# Nanobody mutations against a VapC ribonuclease

The surface covered by the nanobody on VapC, a ribonuclease from Actinomycetes, consisted of helices and adjoining loops, with exposed hydrophobic side chains among acidic and basic ones. All structures and binding outcomes here were computed, and none rests on a measured affinity.

Target sequence: MIVDTSAVIAILFFEPEADEFFDHLASERAVMSAASYVECSVVTDRATTDRFRRPVNPSDLRAYTRRAVDRIVTDLDILISPVTREQADLARTAHRLYGAGSGSPARLNFGDCFSYALAKDTDQPLLYKGTDFDHTDVRIFRR

Starting nanobody: DVQLQASGGGSVQAGGSLRLSCVASQNISDFFEMGWYRQVPGSQRERVALIGVLMAYYAGSVEGRFTISRDNAKNSIYLQMNNLKPEDSAVYYCRAPHKRRYWGQGTQVTVSS

Co-folded model of the target and the binder:
């Protein structure tokens, strides 16, 4: 299965879906786009900056958030797949069809387009939180 | 495989305190999270308190009364339960989702009115 950033973030922050997402990731081979892996760190940095007003050492906080993301990726054996040219083309198409300003209710952001692209390129279902991908033609992992 | 041993349950009157302990068979620094769940007969296990790399989580019903902590040197996590209420009566399980889900044996907590 392909895993979007939103599923990893749900686990990191103990969201209601966390246990369900963990069970899926632990029982099946999971692959994440390298772009989504970067997005995990960007989102985690932002969320922890919002919670930790004026940390003693900001670079230590960033190192801490990197370890948190990498712990999940390592422990769940999530394979990080490089973004290929073919995937970049699929991501450009995803943004045209489903991105902001496209008229689609999906309203995929930049990071979503790479999760979409990897799922389409590999013909695998996508694990994600929320409803954005419900309005696309990607196979979705539902339980 | 990881083995988890939960202990510290017992019977107390409402308003009392208990401290649960969970000891792991391997280094708990290897787990991205550990925590406590509880189960009342006929219901599913529910989240009580979790401790991860970034933060701790508490169920709304226990926030402010329960405190989760970890001690890497003793390879353990703890749940300090204060101001206990009859609705806190359950079997308490510790869990460690590291590469797969691991559960300890439960420890019974009984809070009488």
């Amino acid at each position: 299965m392909i895993v979007d950033t939103s599923a990893v973030i749900a686990i990191l922050f103990f969201e209601p879906e966390a246990d369900e997402f963990f069970d899926h990731l632990a029982s099946e081979r999971a692959v994440m786009s390298a772009a989504s892996y970067v997005e995990c760190s960007v989102v985690t940095d932002r969320a922890t900056t919002d919670r930790f007003r004026r940390p003693v050492n900001p670079s230590d906080l960033r190192a801490y958030t990197r370890r948190a993301v990498d712990r999940i990726v390592t422990d769940l054996d999530i394979l990080i797949s490089p973004v290929t040219r073919e995937q970049a083309d699929l991501a450009r198409t995803a943004h045209r069809l489903y991105g902001a300003g496209s008229g689609s209710p999906a309203r995929l952001n930049f990071g979503d387009c790479f999760s979409y692209a990897l799922a389409k390129d590999t013909d695998q279902p996508l694990l994600y939180k929320g409803t954005d991908f419900d309005h696309t033609d990607v196979r979705i992992f539902r339980r | 495989d990881v083995q988890l041993q939960a202990s510290g349950g017992g019977s107390v009157q409402a308003g009392g305190s208990l401290r649960l302990s969970c000891v792991a068979s391997q280094n708990i620094s290897d787990f991205f999270e550990m925590g406590w769940y509880r189960q009342v007969p006929g219901s599913q296990r529910e989240r009580v308190a979790l401790i991860g790399v970034l933060m701790a989580y508490y169920a709304g019903s226990v926030e402010g009364r329960f405190t989760i902590s970890r001690d890497n040197a003793k390879n353990s996590i703890y749940l300090q339960m204060n101001n206990l209420k009859p609705e806190d009566s359950a079997v308490y399980y510790c869990r460690a989702p590291h590469k797969r889900r691991y559960w300890g044996q439960g420890t019974q907590v009984t809070v009488s009115s």

Residues are numbered sequentially along each chain, without an antibody numbering scheme. Every mutation was in the binder. Each round was compared with the template, the best design so far, and mutations were carried forward only where stated.

## 1. G52R and Y57F

G52R and Y57F, both in CDR2, were computed to be strongly unfavorable. Binder Y57 had rested against target F14, which G52 only grazed. The variant could not be placed reliably, so its contacts offered no explanation, though arginine may have been too bulky for the glycine's place.

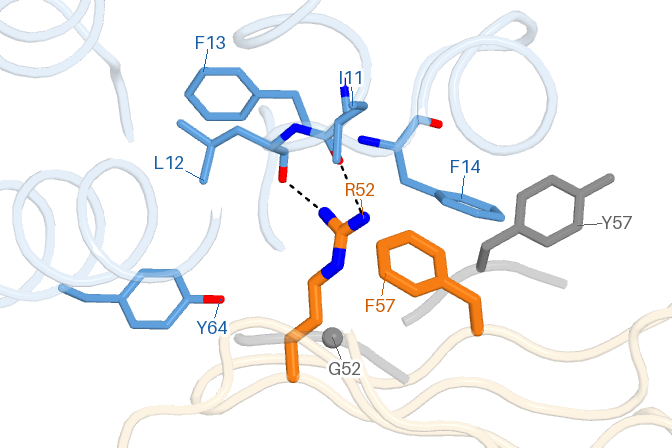
G52R and Y57F near target L12, F13 and F14, with old side chains gray, new ones orange and target residues blue. Only one of the repeated predictions is pictured each time, with dashes for its possible hydrogen bonds; the text follows the consensus of the predictions, so the two can differ.

## 2. F32P and K99R

F32P in CDR1 with K99R in CDR3 gave a poorer predicted binder. Binder F32 had contacted target I11, F22, R71, I72 and D75; in a shifted pose, proline reached only A68, R71 and I72. Binder R99 formed hydrogen bonds to the target backbone, which perhaps could not offset the reduced hydrophobic coverage.

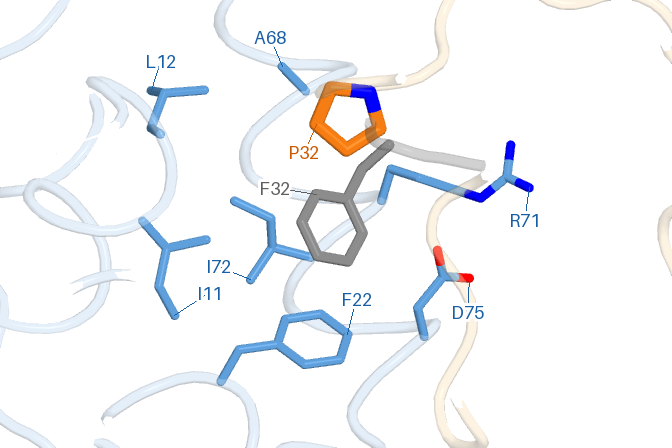
F32P with target I11, F22, R71, I72 and D75.

## 3. M55I and K99D

M55I in CDR2 and K99D in CDR3 were predicted to diminish binding sharply. Binder M55 had lain against target F13 and F14, and K99 against target D75. No dependable pose emerged, but an aspartate beside D75 would plausibly be repelled.

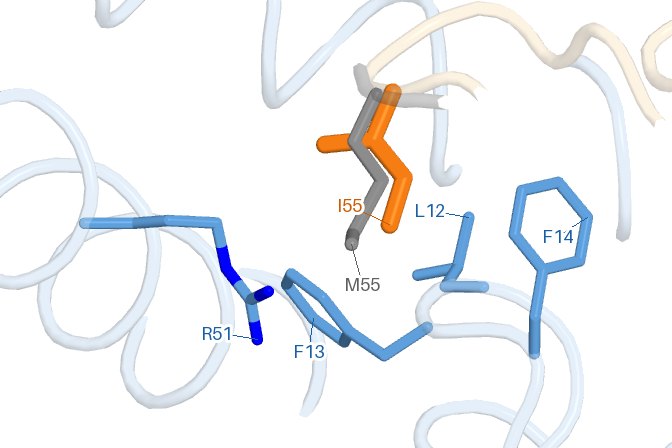
M55I beside target F13, F14 and R51.

## 4. G52N

G52N in CDR2 was expected to help greatly, and the variant became the template. Where glycine had scarcely met target F14, asparagine lay against it and hydrogen-bonded to the backbone of target L12. Binder L54 also gained contact with L12. The small amide apparently filled a gap while satisfying a backbone polar group.

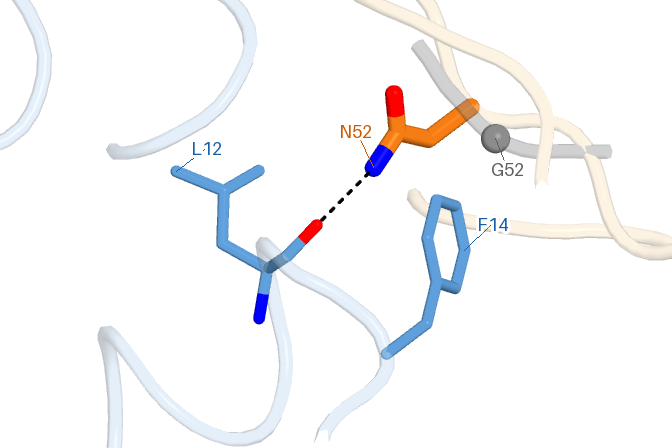
G52N beside target L12 and F14.

## 5. S29F and F32K

The CDR1 pair S29F and F32K produced a far poorer predicted binder. The pose moved, and binder position 29 lost its backbone hydrogen bond to target R71. K32 touched only target F22, and binder H98 left target D75. Lysine probably suited the partly hydrophobic patch badly, although neither mutation was tested alone.

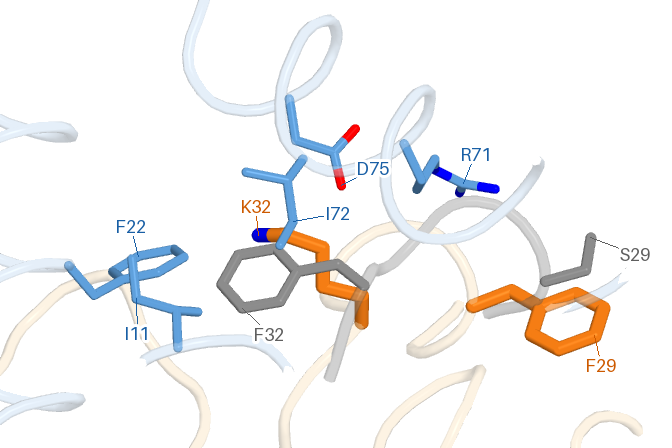
S29F and F32K with target F22, R71, I72 and D75.

## 6. M55I and P97L

Together, M55I in CDR2 and P97L in CDR3 were predicted to boost binding, and both entered the template. Binder I55 retained methionine's contacts with target F13, F14 and R51, while L97 replaced proline against target F22. Binder K99 gained a backbone hydrogen bond to target D75, as F32 lost D75 and F22. These contacts did not single out either mutation, but the tolerance of I55 cast suspicion on K99D in round 3.

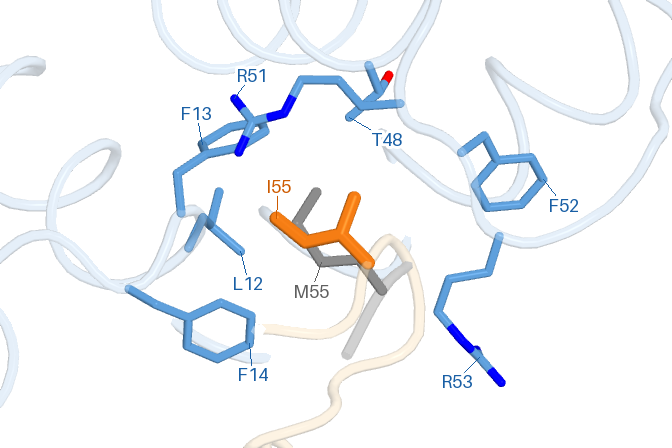
M55I among target F13, F14 and R51.

## 7. F32I and V53D

F32I in CDR1 and V53D in CDR2 were computed to be favorable, and both were carried forward. Binder I32 kept target R71 and I72, exchanging I11 and L12 for D75 and L76. Binder position 53 traded nonpolar contact with target Y64 and A68 for a salt bridge to target R67. H98 of the binder also regained a hydrogen bond to target D75. Better helix packing, charge pairing or both could have contributed.

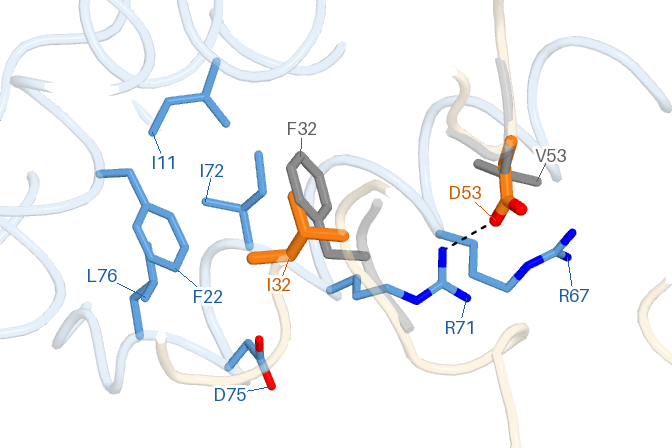
F32I and V53D with target R67, R71, I72, D75 and L76.

## 8. R95H

R95H in CDR3 left predicted binding essentially unchanged. Histidine lost the arginine's salt bridge to target D19, but binder framework residue R47 formed one instead, possibly compensating.

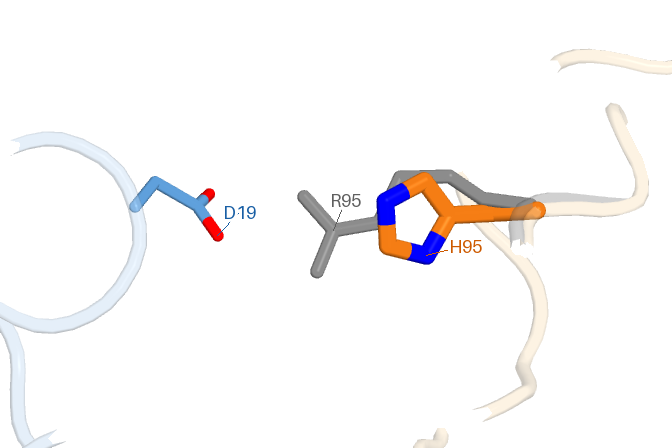
R95H near target D19.

## 9. A56E and K99R

A56E in CDR2 with K99R in CDR3 was expected neither to help nor to hurt. Binder E56 formed a salt bridge with target R53, which alanine had hardly reached. R99 stayed against target D75 without lysine's backbone hydrogen bond, and binder Y37 lost its bond to target D19. Gains and losses may have cancelled.

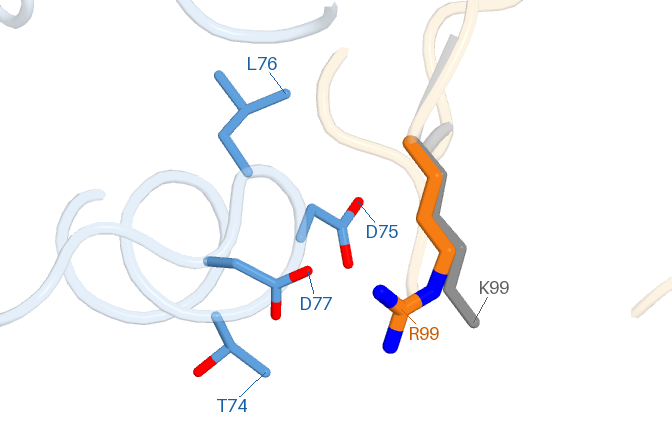
K99R beside target D75 and L76.

## 10. L50A and N52L

L50A and N52L in CDR2 were predicted to diminish binding. Binder A50 still touched target F14, as leucine had. L52 contacted target L12, F14 and A68, but could not reproduce asparagine's hydrogen bond to the L12 backbone. That loss, or the smaller side chain at 50, may have outweighed the added nonpolar contact.

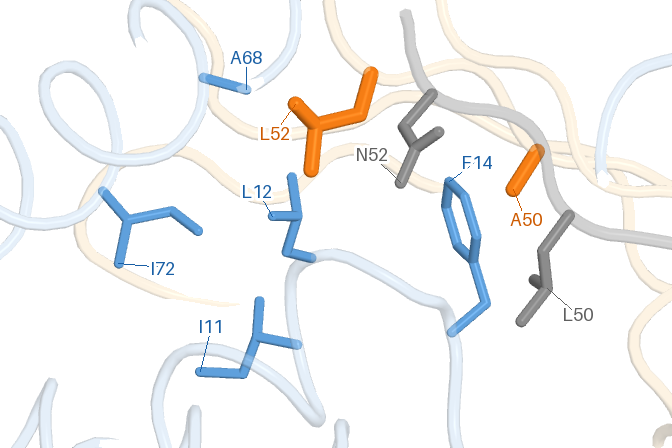
L50A and N52L with target L12, F14 and A68.

## 11. D30E and I55V

D30E in CDR1 and I55V in CDR2 yielded a comparable predicted binder. Binder position 30 still bonded to target R71 through its backbone, which needs no particular side chain. V55 preserved the contacts with target F13, F14 and R51, suggesting that a shorter branched side chain sufficed.

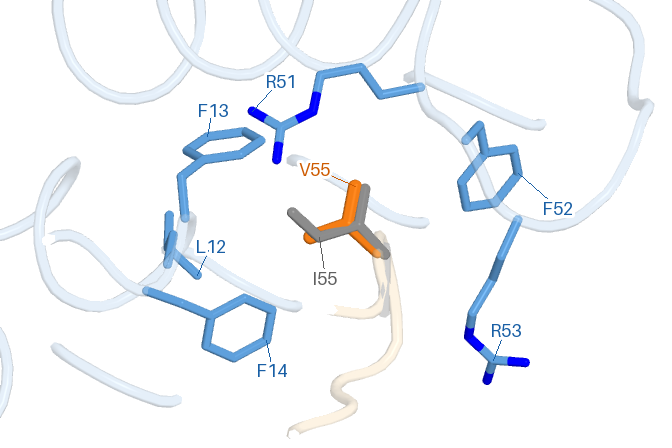
I55V among target F13, F14 and R51.

## 12. R95F

R95F in CDR3 was computed to be unfavorable. Like histidine, phenylalanine made no lasting target contact, and binder R47 took over the salt bridge to target D19. Losing the arginine's bridge therefore could not alone explain the result. Binder Y37 also lost its hydrogen bond to D19, and a wholly nonpolar ring may have fitted these polar surroundings less well.

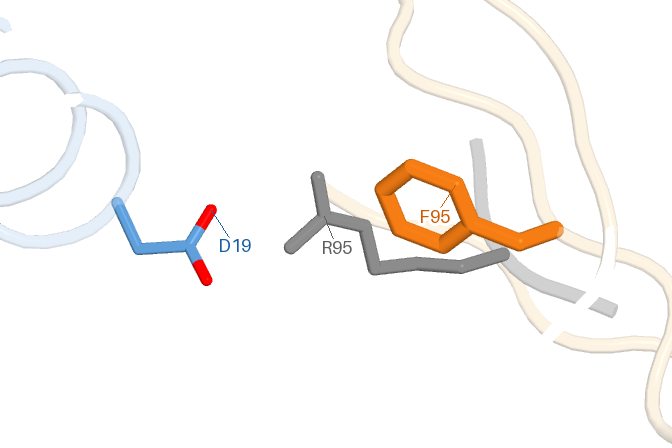
R95F near target D19.

## 13. R101N

R101N in CDR3 was computed to be roughly neutral. The salt bridge to target D23 became a hydrogen bond, suggesting that an uncharged polar partner was adequate there.

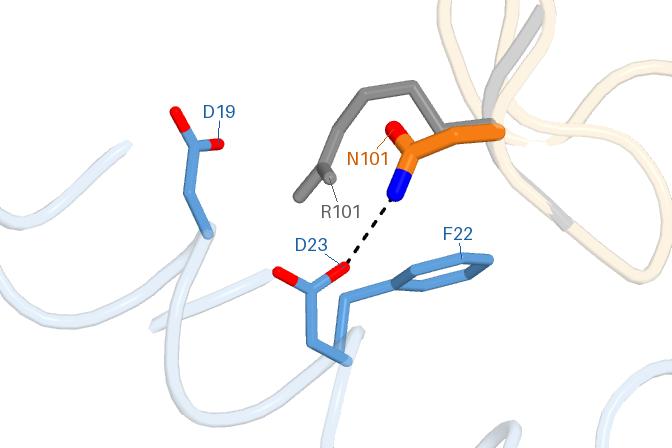
R101N with target D19, F22 and D23.

## 14. N52W and D53M

N52W and D53M in CDR2 were expected to hurt badly. Binder W52 touched target L12, F14 and A68 but lacked the hydrogen bond to the L12 backbone. M53 lay against target R67 without the salt bridge. The pose shifted, possibly to accommodate the large indole.

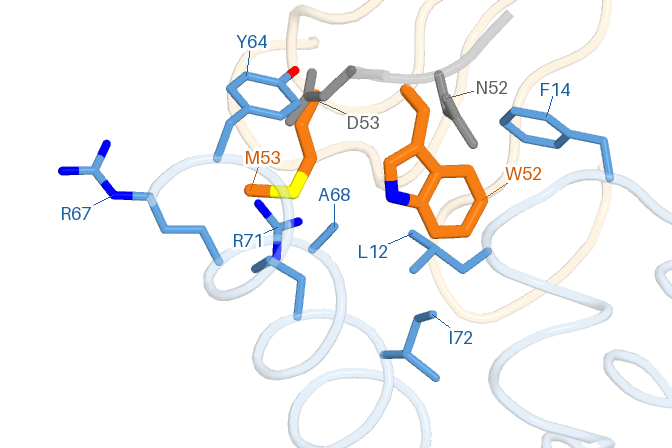
N52W and D53M with target L12, F14, R67 and A68.

## 15. D53G and L54A

With D53G and L54A in CDR2, the nanobody was a much poorer predicted binder. No trustworthy pose was found. The mutations removed both the charge that had paired with target R67 and most of the side chain that had nestled among target T48, Y64, T65 and A68. Either loss could have mattered.

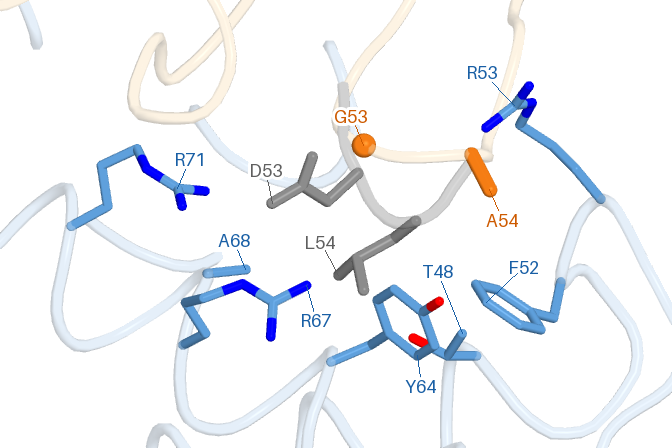
D53G and L54A laid onto the earlier design's pose, with target T48, Y64, R67 and A68.

## 16. Y57D

Y57D in CDR2 had little effect on predicted binding. Aspartate still touched target F14, so the aromatic ring seemed dispensable. This tolerance made G52R the likelier cause of the decline in round 1.

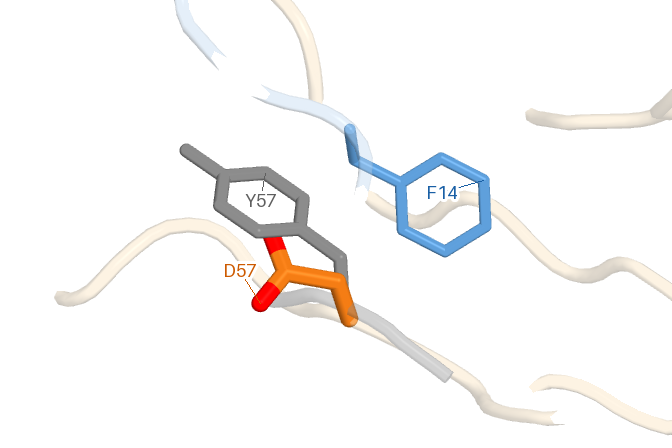
Y57D beside target F14.

## 17. L97P and K99E

L97P and K99E in CDR3 were predicted to diminish binding severely. Binder position 97 lost its contact with target F22, and position 99 lost target D75. As in round 3, an acidic side chain at 99 may have been repelled, although the return to proline could also have contributed.

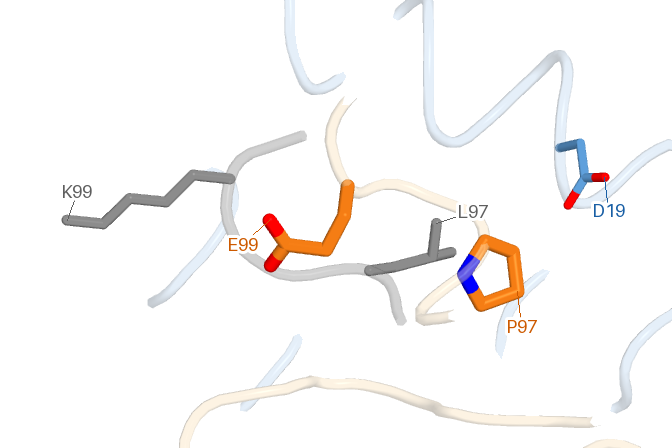
L97P and K99E with target D19, the old binder laid onto the new pose.

## Final design

The best design came from round 7 and carried F32I, G52N, V53D, M55I and P97L. It was a far better predicted binder than the start, with a confidently modelled interface.

Final nanobody: DVQLQASGGGSVQAGGSLRLSCVASQNISDFIEMGWYRQVPGSQRERVALINDLIAYYAGSVEGRFTISRDNAKNSIYLQMNNLKPEDSAVYYCRALHKRRYWGQGTQVTVSS

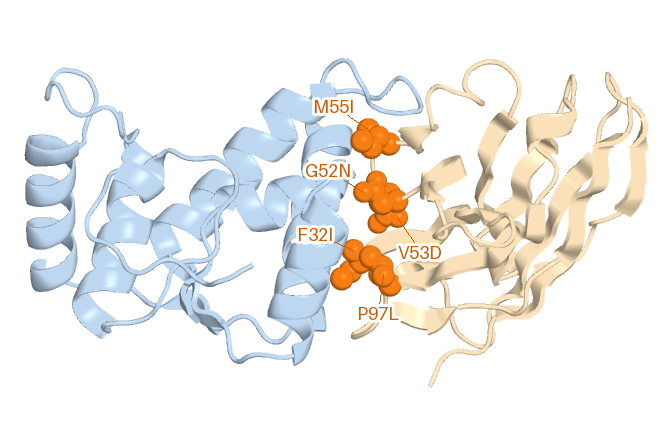
The final complex, with the target pale blue, the binder pale orange and side chains that differ from the start as orange spheres.

## What the target favored

The predictions most clearly favored asparagine at binder position 52, bonding to the target L12 backbone beside F14. Every variant with a larger residue there fared worse, though each carried a second mutation.

Evidence for the other main positions also came from paired mutations. It favored hydrophobic binder side chains at 32 against target I72 and L76, at 54 against target Y64 and A68, at 55 against target F13 and F14, and at 97 against target F22. Aspartate suited binder 53 opposite target R67, and a basic residue suited binder 99 beside target D75. Binder positions 30, 57 and 101 tolerated the substitutions tried.

The predictions argued against bulk at binder 52, proline or lysine at 32, trimming 53 and 54 together, phenylalanine at 95 and acidic residues at 99.